# Reading a nanobody interface on a restriction enzyme domain

The target is the N-terminal domain of a type I restriction enzyme R protein from Pseudomonadota. The R subunit is the part such enzymes need to cut DNA.

Target sequence: MSESIGGTLNSVTTQQQEPEPAIALVRLLQQHRFDLSTEKHLQAEIEDVLLKAGITFEREKRLSAGDIPDFLVAGGVVVECKIRDKSRKIEVFKQLQRYAQHPSVSAIVLASNMAMGLPPDINGKPVYAASLSRGWI

The binder is a nanobody, numbered straight along the chain shown.

Starting design: QVKLEESGGGLVQAGGSLRLSCAASGRTDIIFKNGWFRQTPGKERELVAAISASGSYTHYADSVKGRFTISRDNAKSTVYLQMNSLKPEDTAVYYCAARRGFGSDDYWGPGTQVTVSS

Every structure and every verdict below comes from computation; nobody has measured binding.

In the starting model, the nanobody sits on a patch built from target helices (including E45, D48 and K52), a loop around R33, and the tail residues G135, W136 and I137. In CDR1, K33 forms a salt bridge with the target's E45 and lies against W136, while F32 rests on E45, D48 and V49. Framework residues F37 and L47, with A50 in CDR2, also line W136. Y57 and H59 of CDR2 reach A44, E45 and I137. In CDR3, D106 pairs with the target's R33 and hydrogen-bonds to W136, while the binder's R99 places a second positive charge near R33.

## K33L + A97Y + G103T

What happens when CDR1 K33 becomes leucine while, in CDR3, A97 becomes tyrosine and G103 threonine? The variant ranks far worse, and the starting design remains the running best. K33 had paired with the target's E45, A97 had touched W136, and G103 had only grazed Q31. The new model has no reliable placement, so its contacts cannot be read. Uncharged leucine cannot replace the salt bridge, a likely part of the loss, though three changes share it.

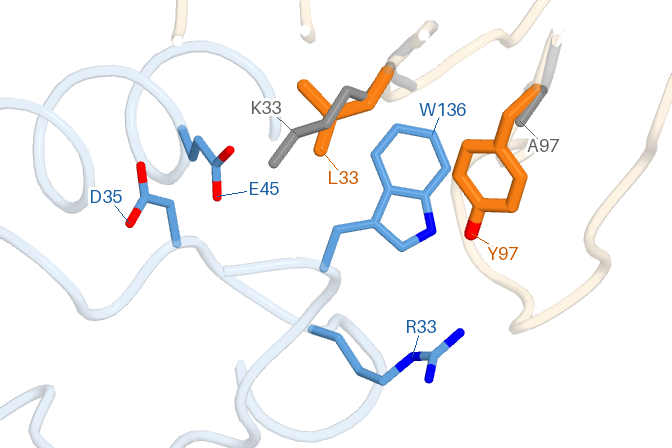
K33L and A97Y laid onto the earlier design's pose, near the target's R33, D35, E45 and W136; the old side chains are gray, the new ones orange and the target's residues blue. The close-ups each come from a single predicted structure, whose polar contacts are dashed; some don't hold up in repeat predictions, and the text doesn't count them.

## A97S + R99P

How does CDR3 respond when A97 becomes serine and R99 proline? Predicted affinity decreases sharply, and the running best is unchanged. A97 had rested on the target's W136, and R99 on G135 and W136. The variant's pose is too uncertain to show what replaces them. Rigid proline may disturb the loop, but the two changes cannot be separated.

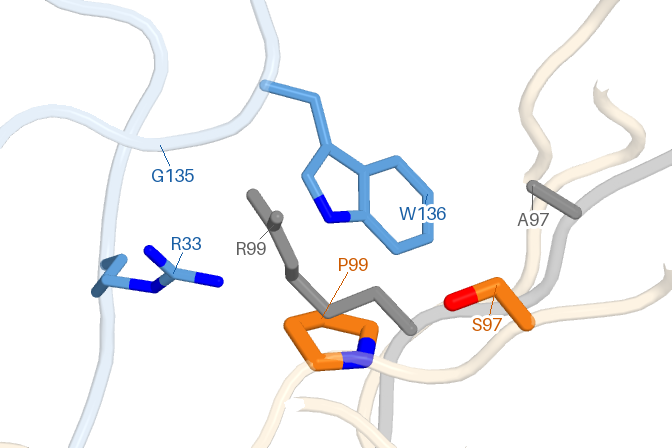
R99P and A97S beside the target's R33, G135 and W136.

## F102P

Does proline suit position 102, in CDR3, where the starting design has phenylalanine? This variant ranks better and becomes the running best. F102 had made only slight contact with the target's Q31 and H32; P102 lies firmly against both. D29 gains a backbone hydrogen bond to the target's K52, while G101 and S104 lose theirs to H32 and R33, and R99 leaves G135. Proline's compact shape may fit this spot better than a large ring.

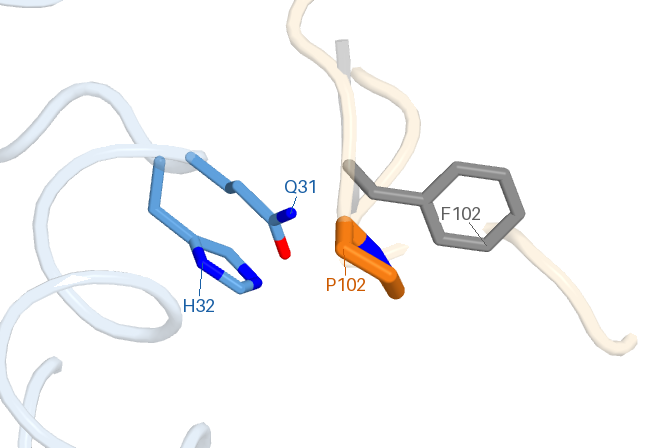
F102P beside the target's Q31 and H32.

## I31N

Can asparagine stand in for I31 in CDR1? Predicted affinity decreases by a large margin, so I31 stays. Its backbone had hydrogen-bonded to the target's K52, but the variant has no dependable pose to compare. That bond did not involve the side chain, so the contacts alone do not explain the drop; losing isoleucine's greasy bulk may unsettle the loop.

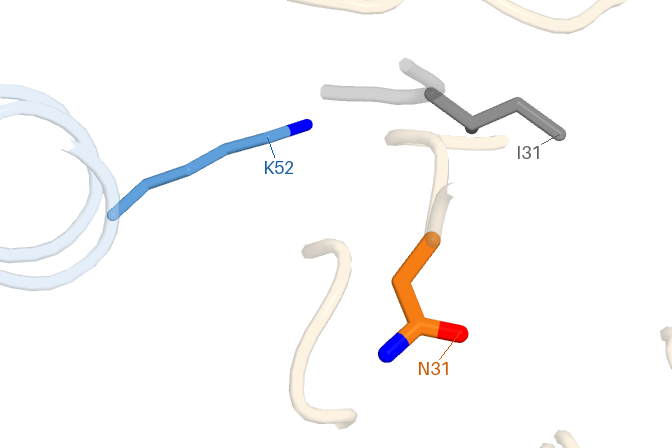
I31N laid onto the earlier design's pose, near the target's K52.

## R99Q

What if R99 in CDR3 gives up its charge and becomes glutamine? The variant ranks better and is the new running best. Q99 keeps the same neighbors, the target's R33 and W136. Around it, the backbones of G103 and D105 gain hydrogen bonds to R33, and D106 regains its salt bridge there. P102 loses its contact with Q31, and S104 its contact with R33. The likely benefit is removing a positive charge from beside the target's own arginine.

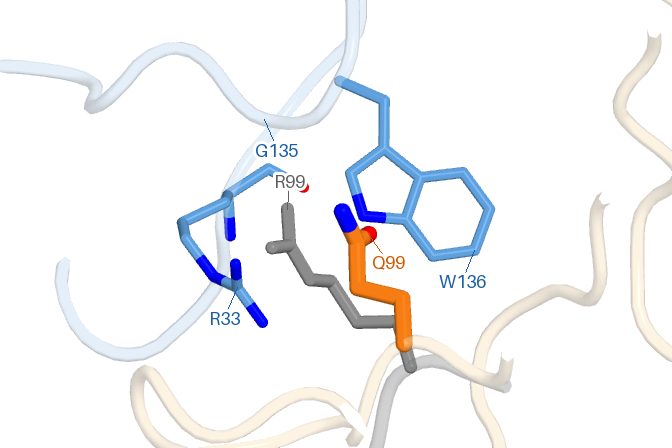
R99Q beside the target's R33, G135 and W136.

## S56K + G103S

Does a lysine at S56 in CDR2, together with a serine at G103 in CDR3, help? It does not: the variant ranks worse and is set aside. K56 does form a salt bridge with the target's E47, where S56 had only brushed D48. But G103 had made backbone hydrogen bonds to Q31 and R33, and S103 merely grazes R33. D105 also loses its backbone bond to R33. The new charge pair apparently fails to repay those losses, though the two changes came together.

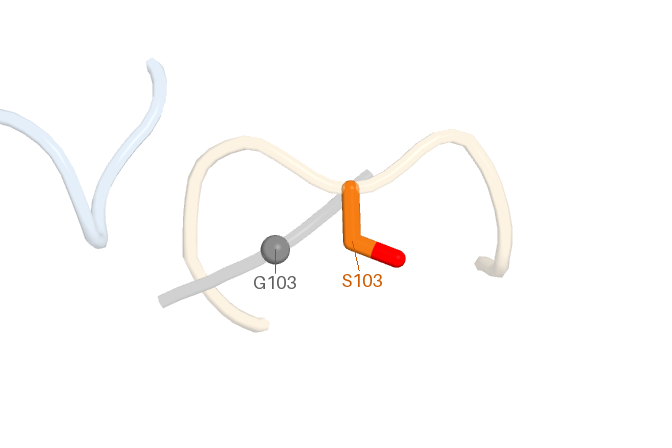
G103S, with the old binder laid onto the new pose; no target residue is close enough to be drawn.

## S54T + T58I

How does CDR2 fare with threonine at S54 and isoleucine at T58? Predicted affinity increases, and both changes are carried forward. S54 had just brushed the target's D48; T54 hydrogen-bonds to it and also covers L51. I58 only skims H41, where T58 had no steady contact. S52 now meets D48 and P102 meets Q31, while G103 and D105 lose backbone bonds to R33. Threonine's extra methyl group may help it fill the space, but the pair shares the credit.

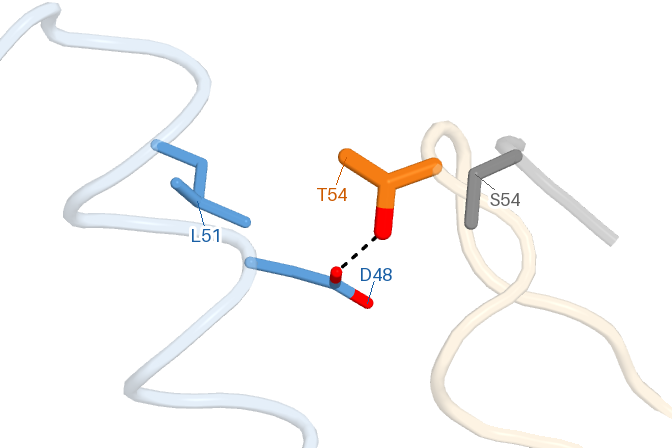
S54T beside the target's D48 and L51.

## S52K

Would S52 in CDR2 do better as a lysine? The variant ranks far worse, and the running best keeps its serine. S52 had hydrogen-bonded to the target's D48; the binder's new lysine forms a salt bridge with that same residue. Yet L47 loses I137, T54 loses its packing on D48, and Y57 loses its hydrogen bond to D35. The long side chain may simply be too large here, costing more around it than its charge brings.

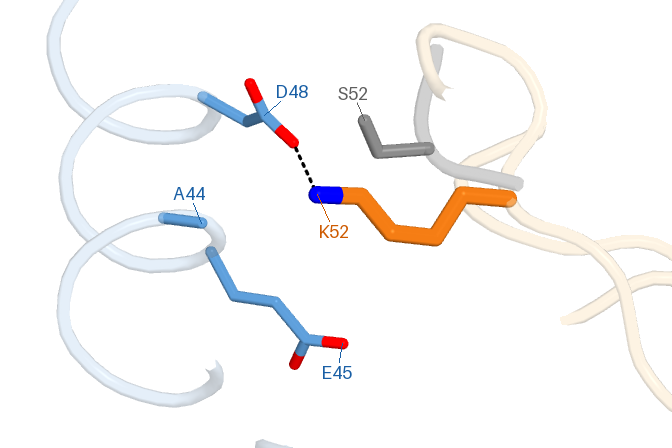
S52K beside the target's A44, E45 and D48.

## A97F

Can A97 in CDR3 carry a phenylalanine, facing the target with an aromatic ring? The variant ranks worse, and A97 stays. F97 still meets W136, as alanine did, but K33, L47 and A50 all lose their contacts with that tryptophan. K33 shifts to I137, S56 reaches E47, and the Q99 side chain hydrogen-bonds to the backbone of R33. The ring's bulk probably crowds out neighbors that shared W136.

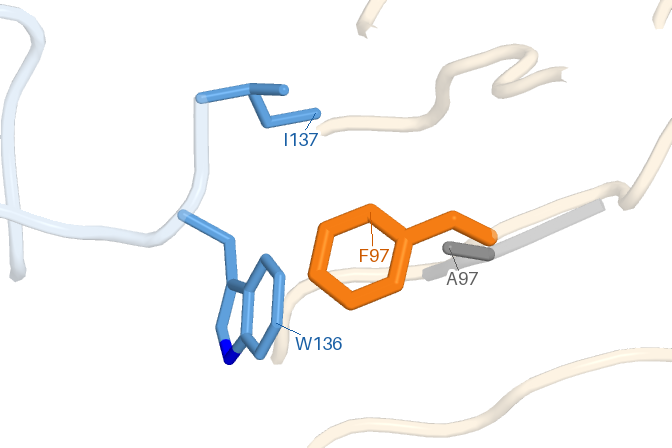
A97F beside the target's W136 and I137.

## I31R + S52N

What do arginine at I31 in CDR1 and asparagine at S52 in CDR2 do together? Predicted affinity decreases sharply, and neither is kept. R31 touches the target's K52 as lightly as I31 did. N52 still lies against D48 but loses serine's hydrogen bond. D29 loses its backbone bond to K52 and F32 its contact with H32, while Y57 gains a hydrogen bond to H41. Setting arginine near a target lysine may bring repulsion, though the joint test cannot assign blame.

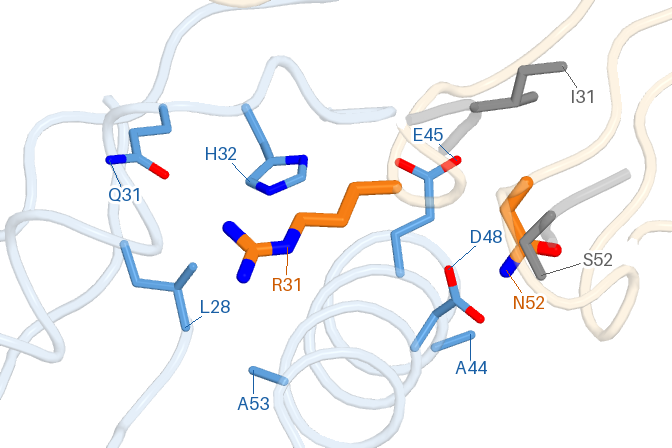
S52N and I31R, with target residues including Q31, H32, E45 and D48.

## Q99R

Does position 99 in CDR3 accept arginine again, now that the surroundings have changed? The variant ranks worse, so Q99 remains. R99 still lies against W136, but it again brings like charge close to the target's R33, and D106 loses its salt bridge with that residue. Repulsion between the two arginines is a reasonable explanation, and it agrees with the earlier swap in the opposite direction.

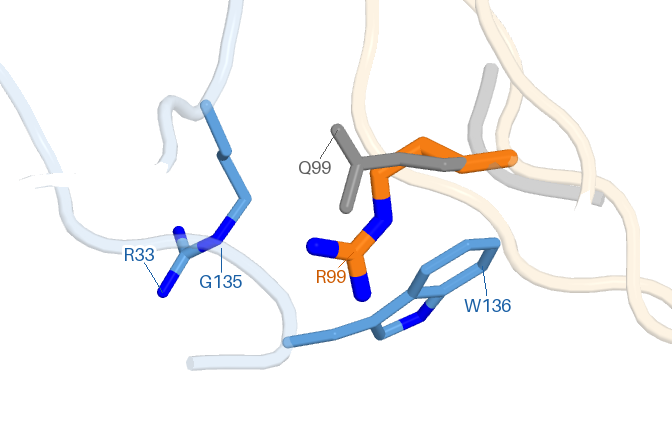
Q99R beside the target's R33, G135 and W136.

## A53W + Y57L + G103A

How does the design take tryptophan at A53 and leucine at Y57, both in CDR2, plus alanine at G103 in CDR3? It ranks far worse, and the running best stands. W53 covers the target's K52 just as A53 did. L57 keeps A44 and E45 but loses D35 and H41, including a hydrogen bond to D35 that leucine's side chain cannot make. A103 loses the backbone bonding to Q31. Losing tyrosine's hydroxyl plausibly hurts, but three changes share the result.

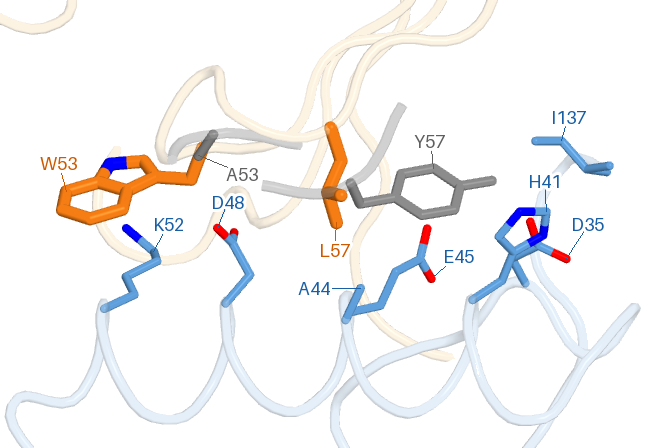
Y57L and A53W, with target residues including D35, H41, E45 and K52.

## F32L

Is leucine an adequate substitute for F32 in CDR1? Predicted affinity decreases by a large margin, and F32 is retained. The phenylalanine had covered the target's H32, E45 and V49. L32 keeps H32 and picks up K52, but leaves E45 and V49. Leucine is greasy too, so the smaller, non-aromatic side chain probably covers too little of this surface.

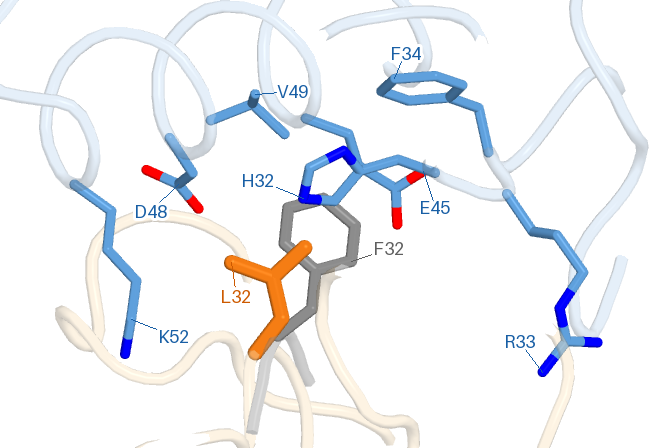
F32L, with target residues including H32, E45, V49 and K52.

## K33D + A97K + G103N

What follows if K33 in CDR1 becomes aspartate while A97 and G103 in CDR3 become lysine and asparagine? The variant ranks far worse and is dropped. K33 had paired with the target's E45, A97 had met W136, and G103 had bonded to Q31 through its backbone. None of the replacements can be placed with confidence. Aspartate would set negative charge against E45, a probable contributor among three changes.

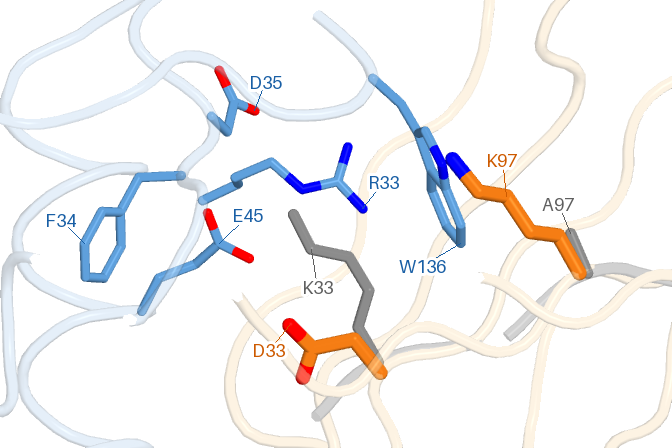
K33D and A97K laid onto the earlier design's pose, near the target's R33, D35, E45 and W136.

## A98L + D106L

Can CDR3 take leucine at both A98 and D106? The variant ranks far worse, leaving the running best in place. A98 had only grazed W136, but D106 had held a salt bridge with the target's R33 and a hydrogen bond to W136. The new pose is not reliable enough to read. Leucine can supply neither of those polar contacts, which probably matters, although A98L was not tested apart.

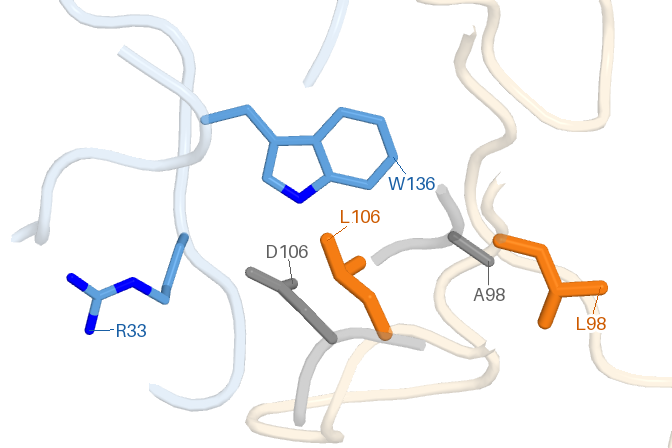
D106L and A98L beside the target's R33 and W136.

## S52G + A53V + S104P

What do glycine at S52 and valine at A53, in CDR2, do alongside proline at S104 in CDR3? Predicted affinity increases, and all three changes join the running best. G52 gives up serine's hydrogen bond and only skims the target's D48; V53 lightly touches D48 and K52. P104 keeps the backbone bond to R33. Elsewhere, K33 lies against E45, I58 gains a backbone bond to H41, and H59 hydrogen-bonds to D35, while L47 leaves W136. Less bulk at 52 may ease the fit, but the credit is shared.

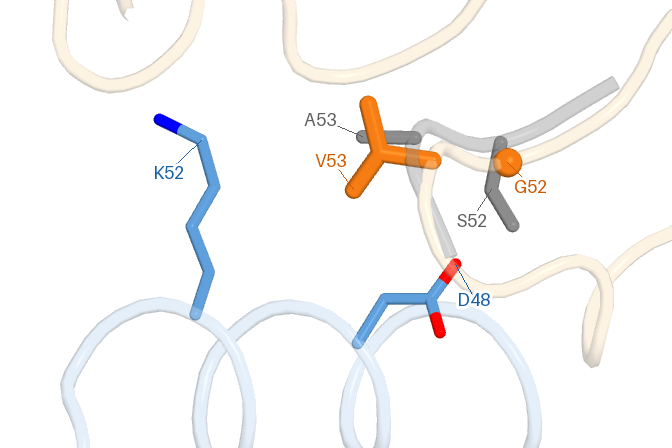
A53V and S52G beside the target's D48 and K52.

## The best design and what this target wants

The last running best is the overall best, and it ranks far better than the starting design. It combines S52G, A53V, S54T, T58I, R99Q, F102P and S104P.

Best design: QVKLEESGGGLVQAGGSLRLSCAASGRTDIIFKNGWFRQTPGKERELVAAIGVTGSYIHYADSVKGRFTISRDNAKSTVYLQMNSLKPEDTAVYYCAAQRGPGPDDYWGPGTQVTVSS

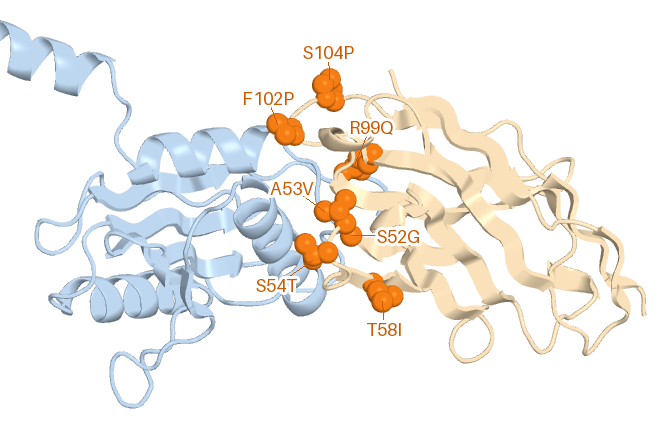
The whole final complex, with the target pale blue, the binder pale orange and the side chains that differ from the start shown as orange spheres.

The predictions favor a binder that answers the target's charges. K33 faces E45, and D106 faces R33; every replacement tried at either position ranks far worse, though always alongside other changes. Position 99 favors a long, uncharged side chain: glutamine beats arginine in both directions, which makes like charge beside R33 the clearest thing to avoid.

Around W136, the predictions favor a small residue at 97, since phenylalanine alone ranks worse; F37 and A50 also line this tryptophan in the final model. In CDR1, F32 should stay aromatic, and I31 should stay greasy. In CDR2, Y57 appears useful for reaching D35, H41, A44 and E45, and T54 for meeting D48 and L51, but neither was tested alone.

Position 52 seems to want little bulk: lysine alone ranks far worse despite its salt bridge, while glycine appears in a better variant. So a new charge pair is no guarantee of a gain. In CDR3, P102 suits Q31 and H32. G103 is best left as glycine, since all four replacements appear in losing variants, though never by themselves.